# Nanobody substitutions against a winged helix-turn-helix regulator

The target is a bacterial winged helix-turn-helix transcriptional regulator.

Target sequence: MFGENGEKNQSDAKRASRILECLSSPIRLLIVCSLIDGAKNVSAFTSKIGTTKGNISQHLRILEDNGILESEKKGNKVFYSIKNKKIIKLIKEVKKVCQKEKL

Starting nanobody, numbered sequentially along the chain: QVQLVESGGGLVQAGDSLRLSCAASGRSDDIYIDGWFRQALGKEREFVAVIGSFFGSTYYTDSVKGRFTISRDNAKNTVYLQMNSLKPEDTAVYYCARREGYYSRPFYSPRPGYYWGQGTQVTVSS

This is the structural model for those sequences.
């Protein structure tokens, strides 16, 4: 919840804005939605989303750098998962809004 | 808790198709992962395919890609495995599995905390 004074409100709004900006890309949104279904490596996204491994890797880096995702090396593969689990609740609410509004 | 019941196994010839079903019942979260594992005689249970409840994303082990398709009917609370172009090496007991809630690890290995069905035998003769 945003703070109750001016400077705290502005700081909270900047953090929230960065999270929303990170999720505003259709590709990044699809990546996050796919990861709610469980941890995945890069190749799991290329066929489903219909773009290159390089492009997926770039978007994964953005999501990880902004604290949305985390990664773990297991054998010779890197697996991504949701770091901030509160994002799951946010995405569920966005999905509900889109369904009701047919956006 | 969640109970899983597999059906649809049988004896078929190489090249045939077969469709497995996994009916889920009981109380469940709205976020979960369903999957199929298989176990050939004398071998460890191995991952086959997975489908997520939230987005419907799928993943397959390499040996079945292009031949097997996992799908879900939410109204029937049932997961399917369509198996085409079957080979003798696909012979195994096939198990349906579910992991409730958000799972931050890959769903590729049998682990404690999964719900399991009893298994259904698939035999592919040459």

All structures and binding effects described here are computed, and none has been measured.

## 1. F54L and R105H

With F54L and R105H, the binder is predicted to greatly underperform the starting design, and no reliable pose emerges. Phe54, in CDR2, lies against the target's helical Cys33, Ile36, Ile91, Lys92 and Lys95, whereas CDR3's Arg105 only grazes target Ala39. Leucine may be too small to cover that surface, though the two substitutions cannot be separated.

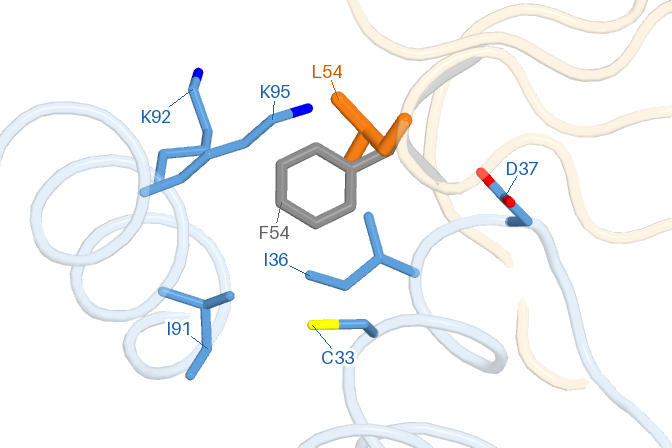
F54L overlaid on the earlier pose near target Cys33, Ile36 and Ile91, with the old side chain gray, the new one orange and target residues blue. Only one of the repeated predictions is pictured each time, with dashes for its possible hydrogen bonds; the description keeps to bonds found in a majority of the models.

## 2. Y102N and R105G

The predicted affinity of the Y102N, R105G variant comes out far behind the current lead, still the starting design. Tyr102, in CDR3, rests on the target's Ile36, Ile82, Lys85 and Ile88 and hydrogen-bonds to the Ile82 backbone. The variant has no dependable pose, plausibly because a short, polar asparagine cannot replace that ring.

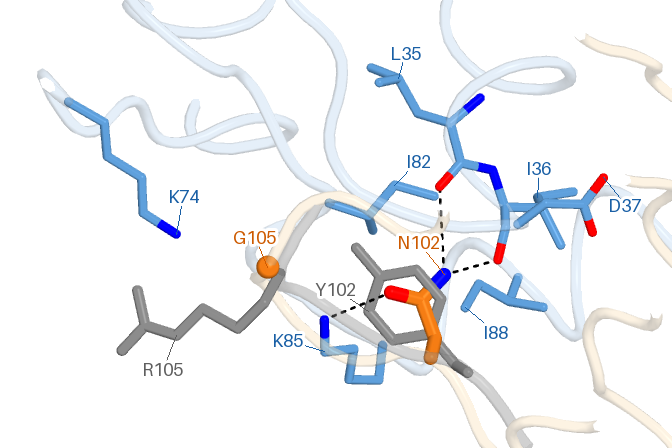
Y102N and R105G, with target Ile36, Lys74, Ile82 and Ile88.

## 3. F54Y and F55I

The modelled consequence of F54Y and F55I for complex formation is a large loss, with no settled pose. The binder's Phe55 covers target Leu30, Cys33, Ser34 and Lys48. A branched isoleucine may fit there poorly, or the hydroxyl added at position 54 may be unwelcome in largely nonpolar surroundings.

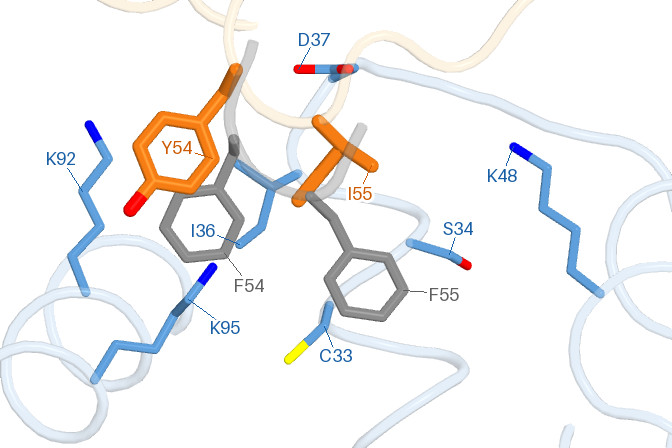
F54Y and F55I, with target Cys33, Ser34, Ile36 and Lys48.

## 4. R105G and P110L

Predicted binding after R105G and P110L moves upward, and this design becomes the current lead. Where Arg105 only brushed the target's Ala39, Gly105 makes a backbone-to-backbone hydrogen bond with it. Neither proline nor leucine at binder position 110 holds a steady contact.

Nearby, the binder's Pro106 trades target Ala39 for Lys74, and its Arg111 no longer sits close to that like-charged lysine. CDR3 seems to settle more comfortably, although either substitution could be responsible. Since glycine is tolerated here, Y102N is the likelier culprit in design 2.

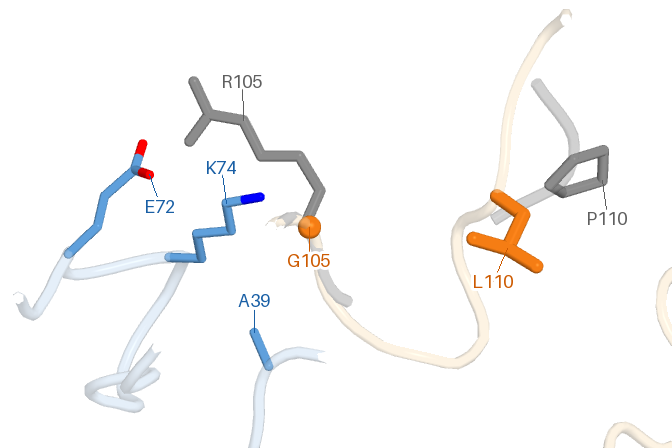
R105G and P110L, with target Ala39, Glu72 and Lys74.

## 5. D30A and S57R

Carrying D30A and S57R, the binder is expected to fall far short of the current lead, and its placement becomes uncertain. Alanine removes the salt bridge from CDR1's Asp30 to target Lys92. Ser57, in CDR2, hydrogen-bonds to target Asp37 and Lys40, and arginine is probably too bulky for that close arrangement.

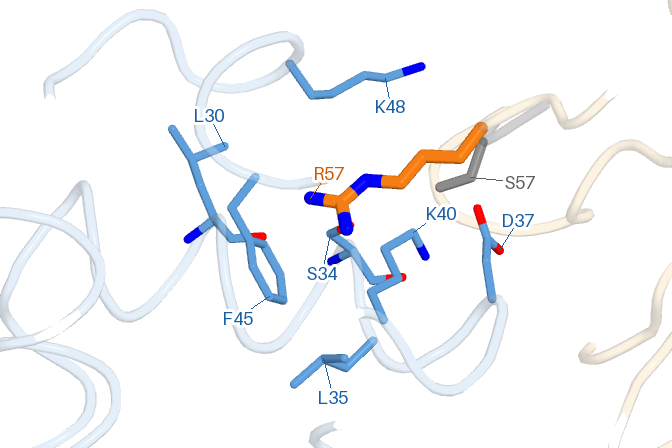
S57R overlaid on the earlier pose, with target Asp37, Lys40 and Lys48.

## 6. I33A and L110P

In predicted affinity, the I33A, L110P variant trails the current lead by a wide margin and lacks a credible pose. Ile33, in CDR1, leans on target Asp37, which alanine may be too short to reach. Restoring the binder's Pro110 could also undo a useful loop shape, although the leucine it replaces has no lasting target contact.

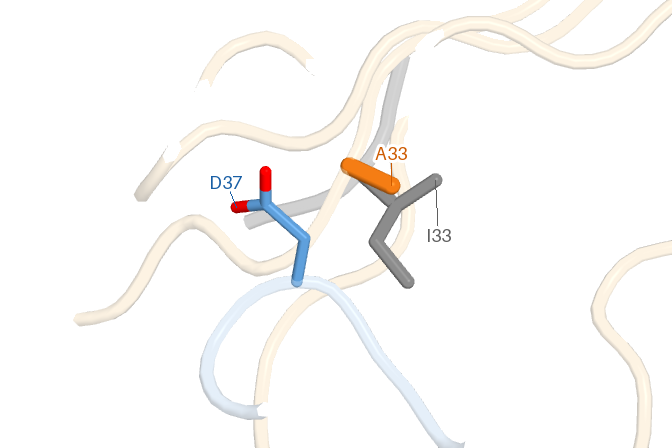
I33A overlaid on the earlier pose, beside target Asp37.

## 7. I33N and S104K

For I33N and S104K, the computed effect on complex formation is a gain, and both are carried into the current lead. The binder's Asn33 hydrogen-bonds to the backbone of target Asp37, where isoleucine only packed. In CDR3, Ser104 hardly touched the target's Ala39 and Ser81, but the longer, positive Lys104 forms a salt bridge with Glu70 on a target strand. Each supplies a polar partner, so both may contribute.

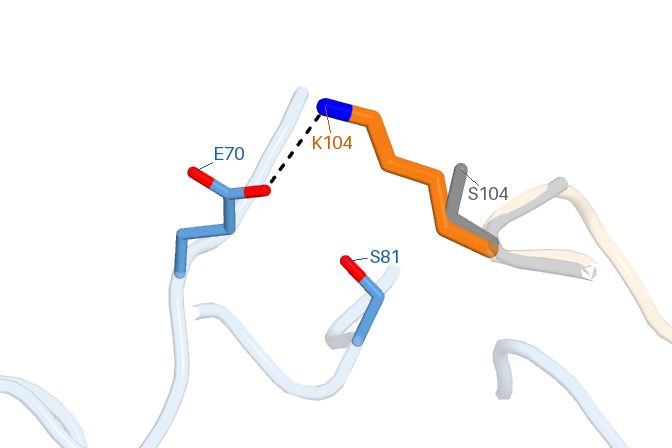
S104K, with target Glu70 and Ser81.

## 8. S57T and K104V

After S57T and K104V, modelled binding drops far below the current lead, leaving no trustworthy pose. Valine cannot keep the salt bridge to target Glu70. Threonine retains a hydroxyl, but its extra methyl may crowd the binder's approach to target Asp37.

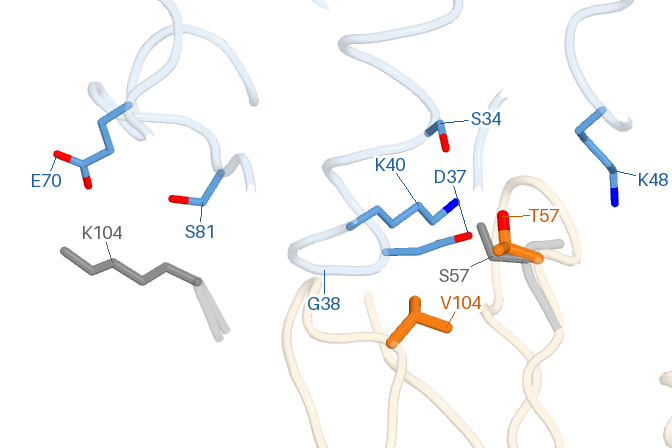
S57T and K104V overlaid on the earlier pose, with target Asp37, Lys40 and Glu70.

## 9. Y102Q and Y103S

With Y102Q and Y103S, the binder is predicted to underperform the current lead. Gln102 still reaches the target's Lys85 and Ile88, but loses Ile36 and Ile82, including the hydrogen bond. Binder position 103 only skims target Gly38 and Ala39 as either tyrosine or serine, so the missing ring at 102 is the more apparent cause.

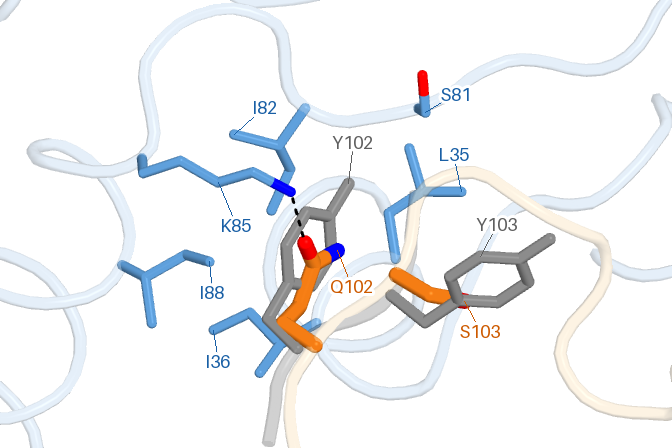
Y102Q and Y103S, with target Ile36, Ile82, Lys85 and Ile88.

## 10. G52D and F107G

The computed affinity of the G52D, F107G variant lands far behind the current lead, without a convincing pose. CDR2's Gly52 lies at the edge of contact with target Asp37, so aspartate would bring bulk and a like charge. Glycine at binder position 107 removes a ring that rests on Gly38 and Lys40 in a target loop. Either could be costly.

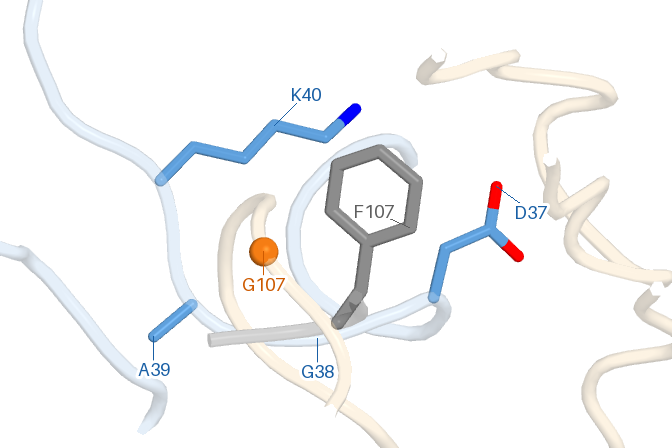
F107G overlaid on the earlier pose, with target Gly38, Ala39 and Lys40.

## 11. Y102E and P106S

Y102E and P106S bring a predicted loss in complex formation against the current lead. Glu102 keeps target Ile88 and finds a salt bridge to Lys92, but gives up Ile36, Ile82 and Lys85. Ser106 only grazes target Phe79, on which the proline sat. The binder's Tyr108 gains packing on target Lys40 and a hydrogen bond to Asn41, yet the new contacts apparently do not repay the lost nonpolar surface.

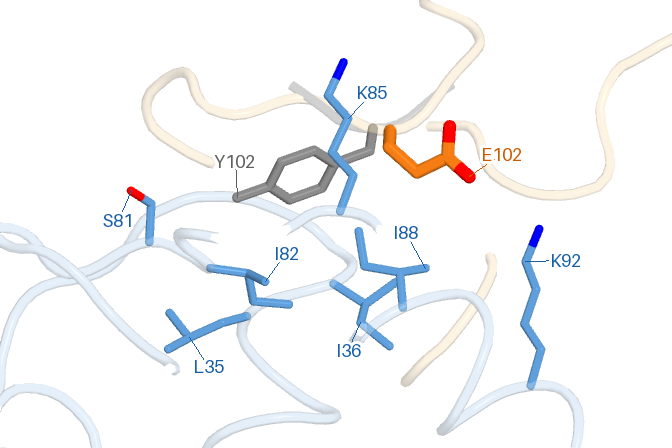
Y102E, with target Ile36, Ile88 and Lys92.

## 12. F55H and Y102A

Modelled binding after F55H and Y102A moves sharply downward from the current lead, and no pose is well supported. Histidine offers a smaller, more polar ring to the target's Leu30 and Cys33, while alanine leaves almost nothing to lie against its Ile36 and Ile88. Both nonpolar patches are probably compromised.

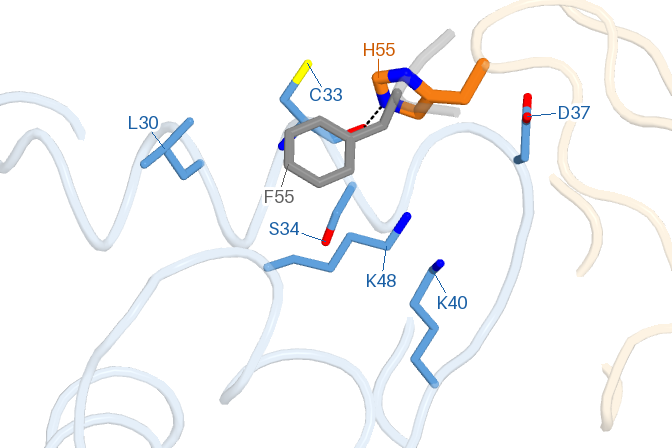
F55H, with target Leu30, Cys33, Ser34 and Lys48.

## 13. D29N and S109P

With D29N and S109P, the binder is predicted to outperform the current lead and takes its place. Neither position 29 in CDR1 nor 109 in CDR3 touches the target consistently, before or after, so the contacts do not explain the result. Proline might stiffen CDR3, but that is conjecture.

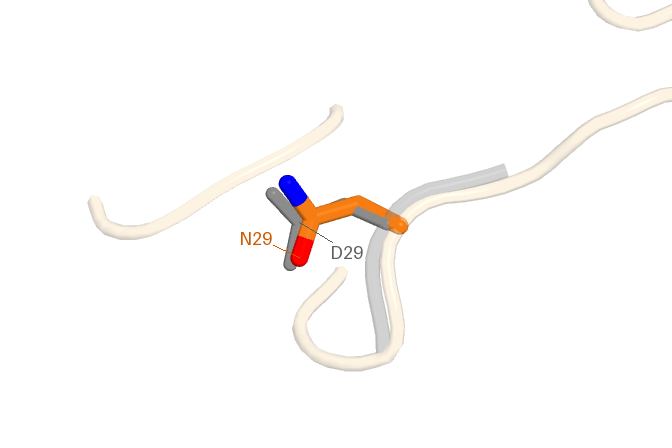
D29N, with no target residue near enough to be drawn.

## 14. F55Q and Y108L

For the F55Q, Y108L variant, expected affinity comes out far behind the current lead. Gln55 keeps target Cys33, Ser34 and the backbone hydrogen bond to Asp37, but loses Leu30 and Lys48. Leu108 lets go of target Phe79, against which the tyrosine lay.

The binder's Lys104 gains a backbone bond to target Ala39 but stops packing on Glu70, and its Phe107 leaves Asp37 and Gly38. Removing these rings seems to loosen the wider interface.

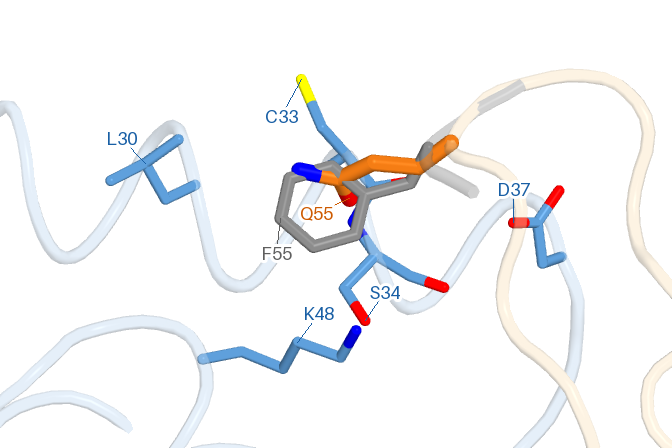
F55Q, with target Leu30, Cys33, Ser34 and Lys48.

## 15. G52R and F107D

The calculated consequence of G52R and F107D for complex formation is a heavy loss, with the pose unresolved. In the current lead, Phe107 covers target Asp37, Gly38 and Lys40 and bonds backbone to backbone with Ala39. Aspartate replaces that ring with a negative charge near Asp37. Both charges at binder position 52 now accompany large losses, hinting at limited room, though Phe107 is replaced each time.

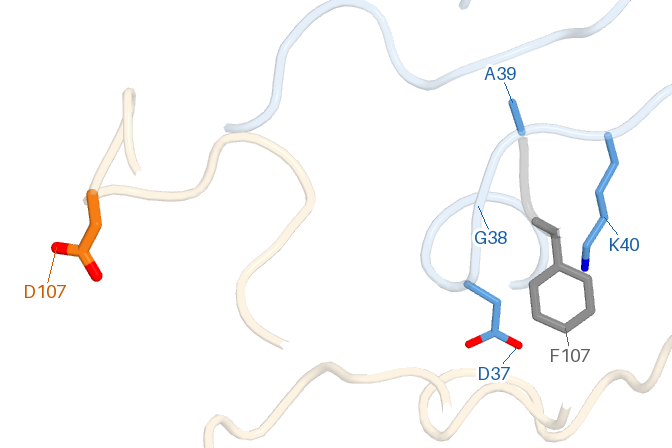
F107D overlaid on the earlier pose, with target Asp37, Gly38, Ala39 and Lys40.

## 16. S57E and Y103H

Following S57E and Y103H, predicted binding falls steeply from the current lead, and no firm pose is found. The binder's Tyr103 scarcely meets target Gly38, so suspicion falls on Glu57, which would put a carboxylate beside target Asp37. Arginine, threonine and glutamate are all larger than serine, suggesting a tight site, though none is tested alone.

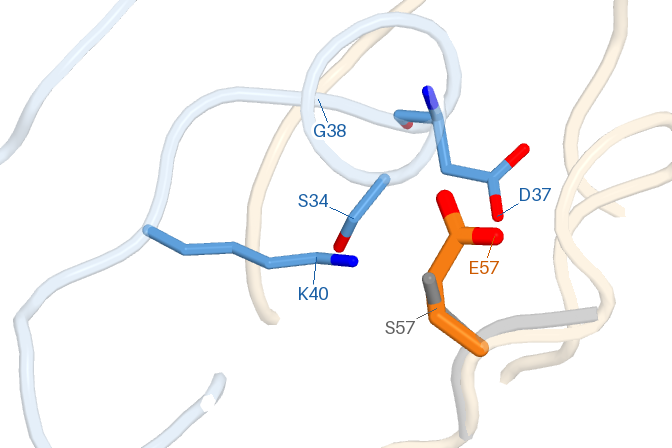
S57E overlaid on the earlier pose, with target Ser34, Asp37 and Lys40.

## What this target wants from a binder

Design 13 is the best overall, carrying D29N, I33N, S104K, R105G, S109P and P110L. It is predicted to bind far better than the starting nanobody, with moderate confidence in the modelled interface.

Final sequence: QVQLVESGGGLVQAGDSLRLSCAASGRSNDIYNDGWFRQALGKEREFVAVIGSFFGSTYYTDSVKGRFTISRDNAKNTVYLQMNSLKPEDTAVYYCARREGYYKGPFYPLRPGYYWGQGTQVTVSS

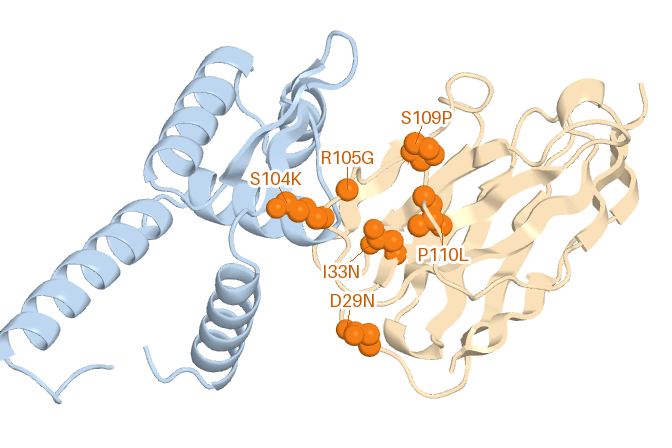
The final complex, with the target pale blue, the binder pale orange and side chains that differ from the start as orange spheres.

The predictions favor a close polar fit around target Asp37, made by the backbone of binder residues 54 to 57, a small Ser57 and Asn33. They also favor aromatic rings around it: Phe54 on the target's Cys33, Ile36 and Ile91, Phe55 on its Leu30, Cys33 and Lys48, and Tyr102 on its Ile36, Lys85 and Ile88.

In CDR3, the preferred arrangement has Gly105 and Phe107 bonding to the backbone of target Ala39, Phe107 covering that loop, and Tyr108 on target Phe79. Complementary charges complete it, with binder Asp30 meeting target Lys92 and binder Lys104 meeting target Glu70. The binder's Asn29, Pro109 and Leu110 accompany predicted gains without steady contacts of their own.

The predictions argue against shrinking the aromatic side chains or making them polar, enlarging binder positions 52 and 57, and placing acids beside target Asp37. Because every substitution comes with a partner, these single-position preferences remain inferences.